# Refining a Minibinder for an Archaeal Winged Helix-Turn-Helix Protein

The target was an ArnR1-like winged helix-turn-helix domain-containing protein from Candidatus Bathyarchaeota archaeon, shown here as what may be a single domain. Proteins with this fold often bind DNA.

Target sequence: MWVVSLIESSMSRSNGHRGTFDIIAEILDASHGGAKKTCLMYRCNLSFKQMRSYSRFLIDTGLLRLNANAGNGDTDFFEVTDKGKVFLKAYESLISLLK

The site lay mostly on target helices. Its greasy surface included F21, F57, F87, A90, Y91, L94, L97 and L98, with charged D22, R56, D60 and K83 among or beside these residues. The binder was a 70-residue minibinder that met the site with two helices and the loop between them.

Starting binder sequence: SSAEEIIREIIRKAWRSMERMLERILEFLWNDDDEEGSRIGSAILSRVIDKIISALKVVRRLLEAARRGQ

Each design changed the template, meaning the best binder so far, and replaced it only if predicted to bind better. Every structure and every verdict on binding here was computed; nothing was measured.

## 1. R8W

The first design carried R8W, near the start of binder helix 1. In terms of binding the target, the mutation was presumably on par with the template, which stayed unchanged. R8 had hydrogen-bonded to the backbone of target L97 and K99 and rested against L98; W8 kept only the L98 contact. Binder R67 gained a hydrogen bond to the backbone of L97, which may have offset part of the loss.

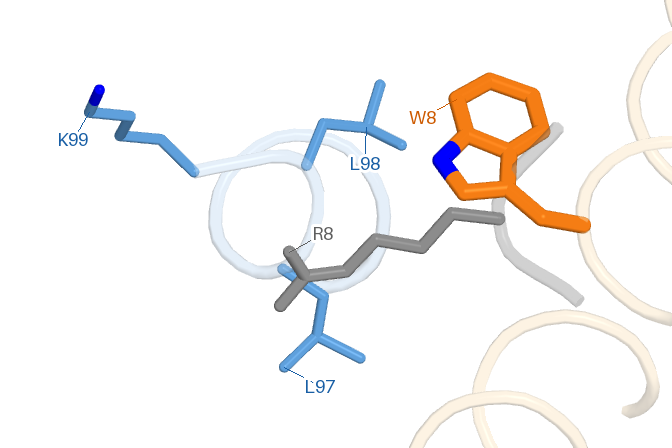
R8W near target residues L97, L98 and K99, with the old side chain in gray, the new one in orange and the target's residues in blue. These views use one predicted model apiece and draw its polar contacts as dashes; a bond that most other predictions lack is treated as absent in the text.

## 2. W30L and R60I

This design paired W30L, at the end of helix 1, with R60I, in helix 2. With both, the predicted association with the target seemed to improve greatly, and the pair became part of the template. W30 had touched target K49 and R52 and made a backbone hydrogen bond to R52; L30 kept only K49. I60 lay against A90, S93, L94 and L97, where R60 had met only S93 and L97. A nonpolar side chain plausibly suited that greasy patch, but the two effects were not separated.

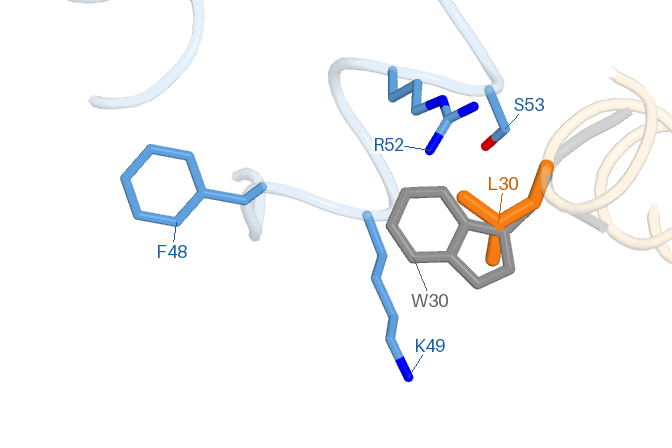
W30L beside target residues F48, K49, R52 and S53.

## 3. D32Q

D32Q changed the loop between the binder's helices. There was reason to expect weaker binding to the target, so the template stayed. D32 had formed a salt bridge with target R56, while Q32 made only slight contact with it. Glutamine is uncharged, so the lost charge pairing probably mattered.

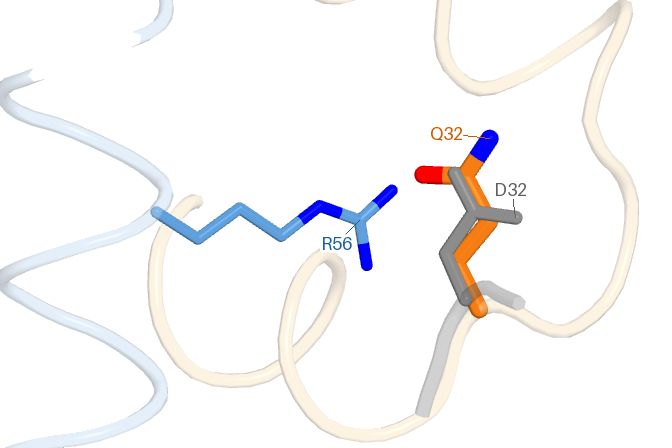
D32Q facing target residue R56.

## 4. E19K

E19K fell in the middle of helix 1. The swap was predicted to leave a much weaker binder of the target, and it was dropped. E19 had touched target G19, T20 and F21 and hydrogen-bonded to the backbone of T20, despite sitting near the like charge of D22. K19 retained only F21. Although lysine's charge is opposite to D22's, no salt bridge appeared, and the lost hydrogen bond may have cost more.

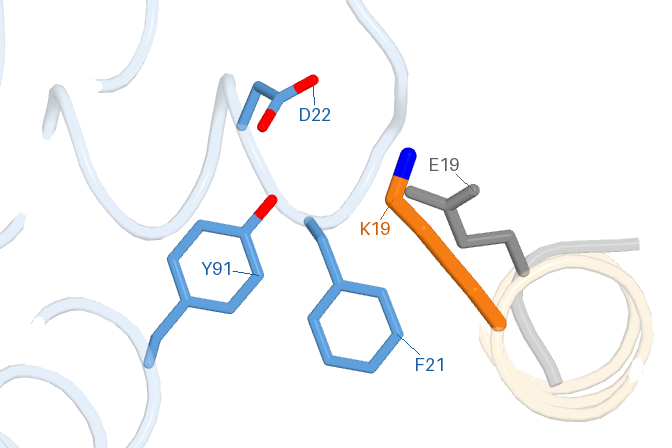
E19K near target residues F21, D22 and Y91, with the old binder laid onto the new pose.

## 5. L29I, I49D and I53Q

Three mutations came together: L29I in helix 1, and I49D and I53Q in helix 2. Relative to the template, they made the predicted interaction with the target much weaker, and none was kept. L29 had made a backbone hydrogen bond to target R56 and rested on R56 and F57. I49 had covered F57, T61 and L63, and I53 had met K83 and F87. The new model gave no reliable placement for the replacements, so contacts cannot explain the result. Putting a charge and a polar group in largely greasy surroundings may have contributed.

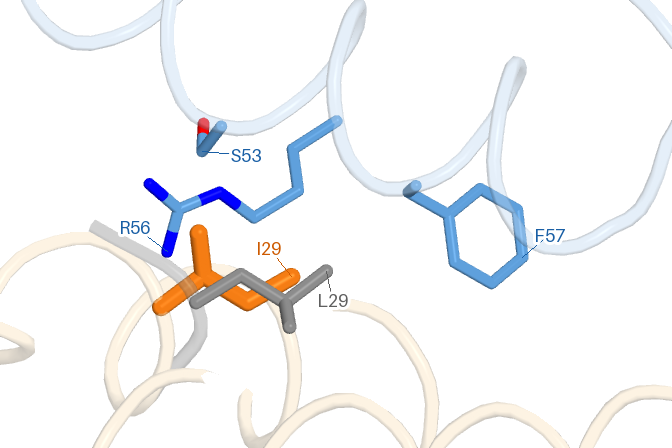
L29I near target residues S53, R56 and F57.

## 6. S46W, D50E and I60V

All three mutations, S46W, D50E and I60V, sat in helix 2. For this variant, the predicted binding affinity declined, and the template was retained. S46 had hydrogen-bonded to target K83, whereas W46 lay against T61 and G62. E50 preserved the salt bridge that D50 had made with K83. V60 still met S93, L94 and L97 but lost A90, perhaps because valine is smaller. The individual contributions remain unknown.

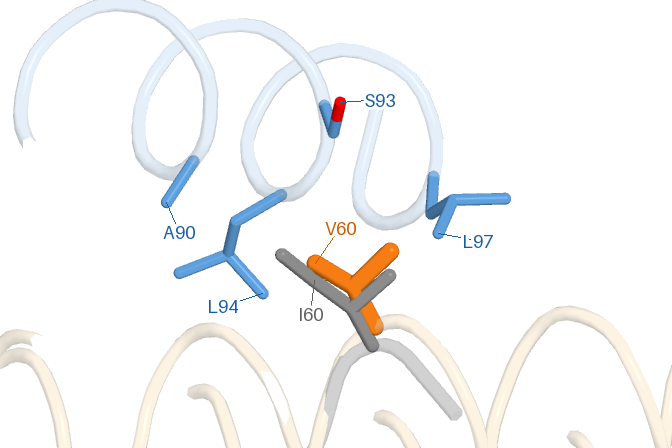
I60V beside target residues A90, S93, L94 and L97.

## 7. M18L and I49Y

M18L in helix 1 was joined by I49Y in helix 2. In terms of binding the target, the pair presumably made the binder far inferior to the template, which carried on unchanged. L18 touched target F21, just as M18 had. Y49 kept L63 and gained F87 but left F57 and T61. Nearby, binder I25 lost F57, S46 lost its hydrogen bond to K83, and I53 lost contact with K83. Tyrosine's bulk may have disturbed this region, though the pair was not separated.

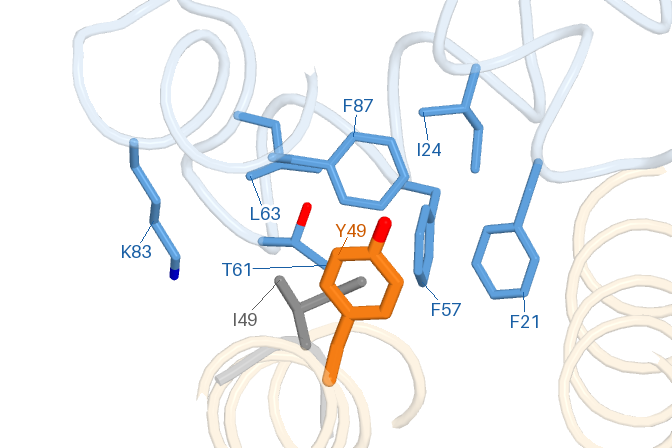
I49Y among target residues F21, I24, F57, T61, L63, K83 and F87.

## 8. I11L and L63V

I11L, early in helix 1, accompanied L63V, late in helix 2. With these mutations, the binder's predicted association with the target seemed to deteriorate sharply, and they were discarded. Both positions kept their partners: target L98 for residue 11 and L97 for residue 63. Elsewhere, I25 lost F57, I60 lost L94, and D32 lost its salt bridge with R56. That last loss may have contributed, but the contacts do not show why such small changes should have had so large an effect.

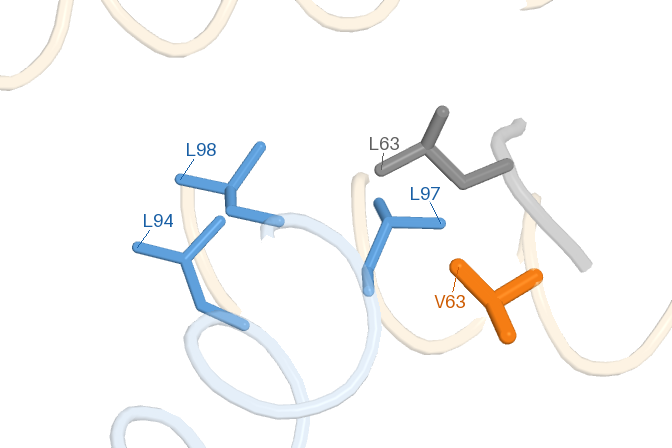
L63V near target residues L94, L97 and L98.

## 9. E19P and L45Q

E19P changed the middle of helix 1, while L45Q changed helix 2. There was reason to expect much weaker binding to the target, and the template remained in place. E19 had touched G19, T20 and F21 and hydrogen-bonded to the backbone of T20; L45 had rested on F57. Neither replacement settled into a dependable modelled position. Proline tends to disrupt helices, a likely problem here, but L45Q could also have contributed.

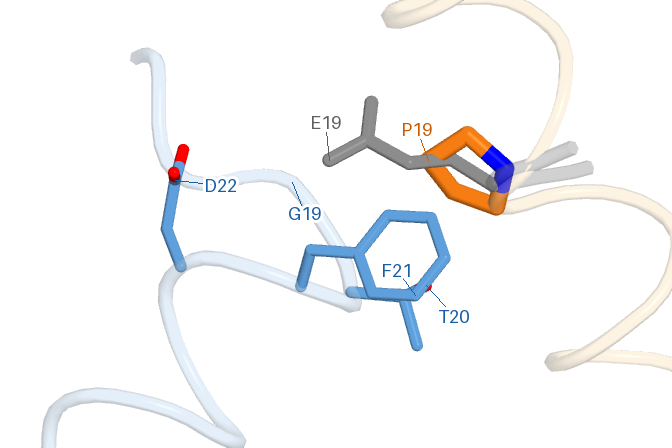
E19P near target residues G19, T20, F21 and D22, with the variant laid onto the earlier design's pose.

## 10. L56F

L56F was a single mutation in helix 2. Swapping it in was predicted to leave a stronger binder of the target, and F56 entered the template. L56 had met target F87, A90 and L94; F56 kept all three and added F21 and Y91. The larger aromatic ring probably filled more of this greasy, aromatic surface. Binder W15 also gained I95 and V59 gained L94, although R12 lost its contact with L98.

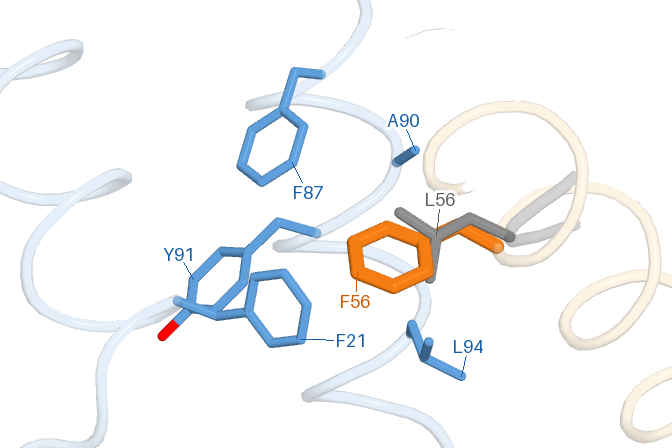
L56F among target residues F21, F87, A90, Y91 and L94.

## 11. R8K, L22V and L45S

This design combined R8K and L22V in helix 1 with L45S in helix 2. Relative to the template, the trio made the predicted interaction with the target stronger, and all three were carried forward. K8 still rested on L98, but its hydrogen bond moved from the backbone of L97 to that of K99. V22 kept T20 and F57 while losing F21, and S45 still touched F57. Binder E23 gained a hydrogen bond to T20 and L63 gained L98, while S46 lost its bond to K83. The new hydrogen bond may have helped, but the credit belongs to the trio.

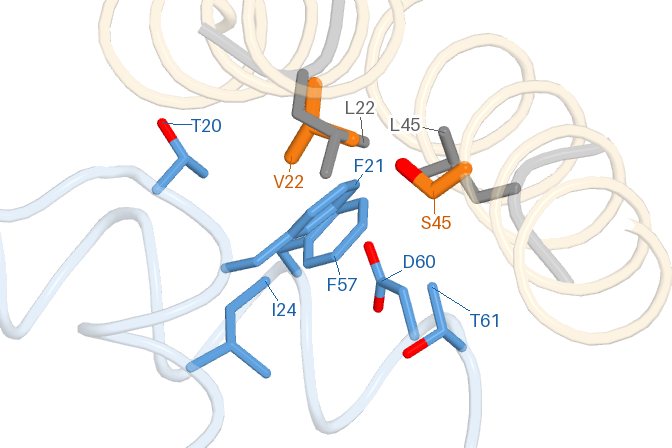
L22V and L45S near target residues T20, F21, I24, F57, D60 and T61.

## 12. E19M

E19M returned to the middle of helix 1. For this variant, the predicted binding affinity declined sharply, and E19 was kept. E19 now hydrogen-bonded to the backbone of both T20 and F21 and also touched G19. M19 met only F21. Methionine is uncharged and poorly suited to replace those hydrogen bonds, which probably hurt. Farther along the helix, K8 lost both its contact with L98 and its bond to the backbone of K99.

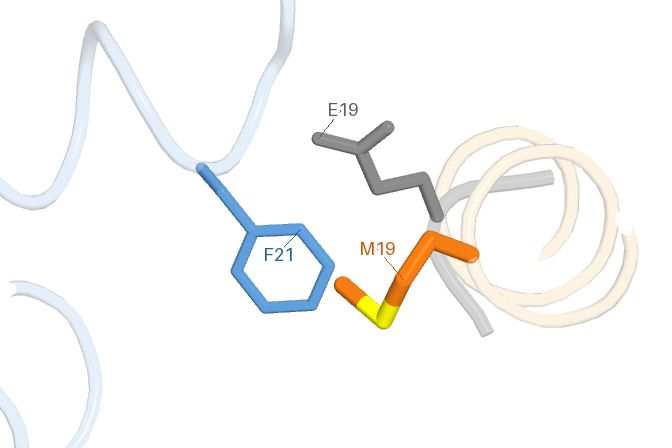
E19M near target residue F21, with the old binder laid onto the new pose.

## 13. K8G

K8G altered the start of helix 1. In terms of binding the target, it presumably made the binder inferior to the template, so K8 stayed. K8 had rested on L98 and hydrogen-bonded to the backbone of K99; G8 held no lasting contact. Glycine has no side chain with which to replace either interaction. Binder R12 also lost its hydrogen bond to the backbone of L98.

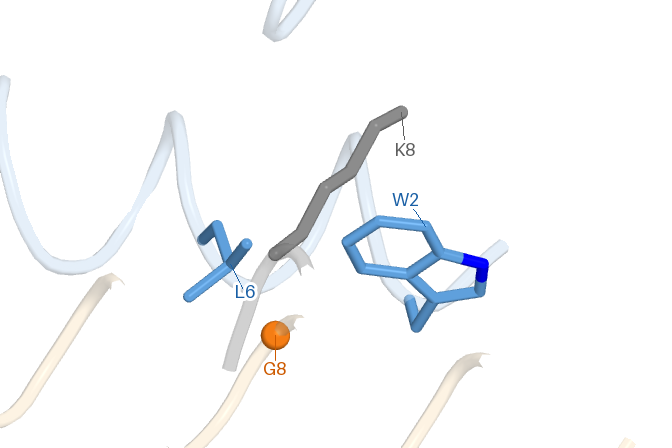
K8G with target residues W2 and L6, the old binder laid onto the new pose.

## 14. W15Q

W15Q affected the first half of helix 1. With it, the binder's predicted association with the target seemed to hold, and the template was left as it was. W15 had touched F21, Y91, L94 and I95, whereas Q15 kept only F21. Binder E19 no longer sat close to the like charge of D22, which might have compensated a little. Otherwise, the contacts do not explain why so much lost surface cost so little.

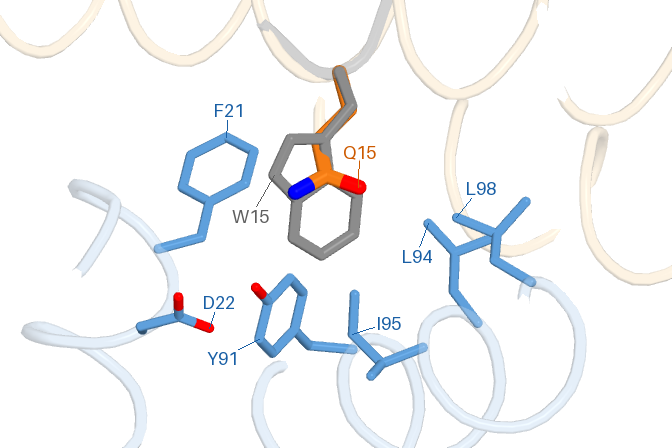
W15Q near target residues F21, D22, Y91, L94, I95 and L98.

## 15. E19K, I25R and F56P

E19K and I25R changed helix 1, and F56P changed helix 2. There was reason to expect weaker binding to the target, and the three were set aside. K19 touched T20 and F21 but lost E19's hydrogen bonds to their backbones. R25 kept F57 and gained a salt bridge with D60. P56 met A90 and S93, giving up F21, F87, Y91 and L94. The loss of the aromatic ring may have outweighed the new salt bridge, though no single mutation can be blamed.

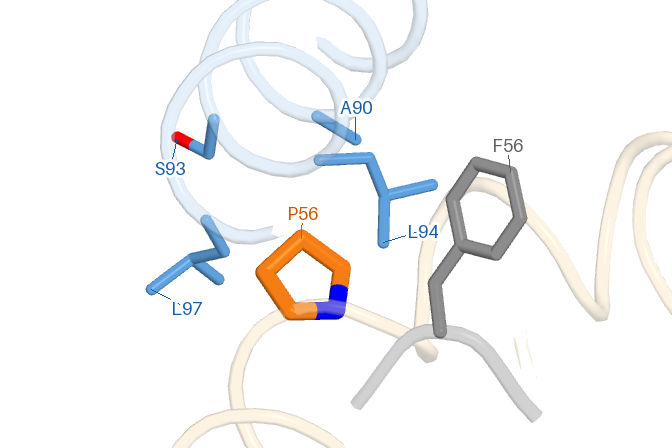
F56P beside target residues A90, S93, L94 and L97, with the old binder laid onto the new pose.

## 16. E19L, I52L and K57F

E19L in helix 1 came with I52L and K57F in helix 2. Swapping in all three was predicted to leave a much weaker binder of the target, and the template stood. L19 made only faint contact with F21, without E19's hydrogen bonds. L52 stayed against F21, and the binder's F57 gained V86 and A90. The whole modelled pose shifted, however: K8 and I11 lost L98, and W15 lost F21. Leucine's inability to replace the hydrogen bonds of E19 may have contributed.

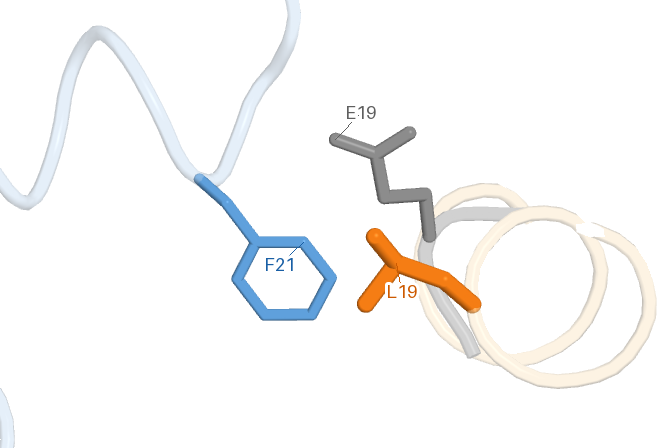
E19L near target residue F21, with the old binder laid onto the new pose.

## 17. V22N and I60S

V22N in helix 1 was paired with I60S in helix 2. Relative to the template, they made the predicted interaction with the target much weaker, and neither was adopted. N22 touched F21 and F57 but lost T20. S60 had only marginal contact with A90, S93, L94 and L97, all of which I60 had covered. E19 lost its bond to the backbone of T20, and E23 lost its bond to T20. Small, polar serine was probably a poor match for the greasy patch, but asparagine's share is unknown.

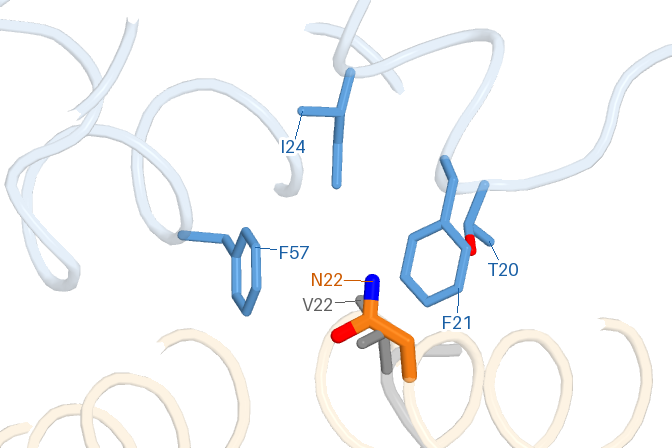
V22N near target residues T20, F21, I24 and F57.

## The final design

The best design was the one reached with R8K, L22V and L45S, which also carried W30L, R60I and L56F. It was predicted to bind far better than the starting binder.

Final binder sequence: SSAEEIIKEIIRKAWRSMERMVERILEFLLNDDDEEGSRIGSAISSRVIDKIISAFKVVIRLLEAARRGQ

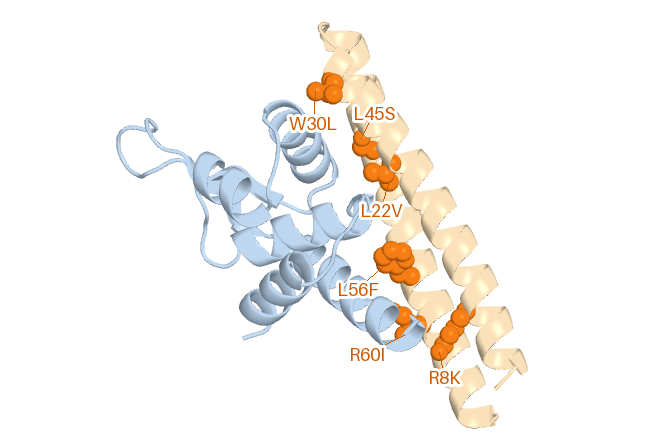
The whole final complex, with the target in pale blue, the binder in pale orange and the side chains that differ from the start as orange spheres.

## What this target wants from a binder

The predictions most clearly favor glutamate at binder position 19, where it hydrogen-bonds to the backbone of target T20 and F21. Lysine and methionine each did much worse alone, and proline and leucine also failed, though in combinations. An acid at position 32 is favored too, to pair with R56. At position 50, aspartate and glutamate both reached K83, but glutamate was tested only alongside other changes.

Facing F21, F87, A90, Y91 and L94, position 56 favors a large aromatic side chain: phenylalanine beat leucine in a clean comparison. Position 60 appears to favor a nonpolar side chain, with isoleucine the best supported, against A90, S93, L94 and L97. That lesson is less certain, because every change there had company. Nonpolar residues also look sensible at positions 29, 49 and 53, again without isolated tests.

Some positions are more forgiving. Position 8 accepted arginine or tryptophan about equally, and lysine worked within an improved trio, but glycine was worse. Tryptophan at position 15 made many contacts, yet glutamine was predicted to do about as well. Valine at position 22 and serine at position 45 were compatible with improvement, though neither was tested alone.

The predictions therefore advise against giving up the hydrogen bonds of E19, removing the charge at position 32 or stripping position 8 of its side chain. Proline within the helices and polar groups facing the greasy patches also look risky. Contact counting alone is a poor guide: W15Q lost much and changed little, while I11L with L63V kept its direct contacts and still fared far worse.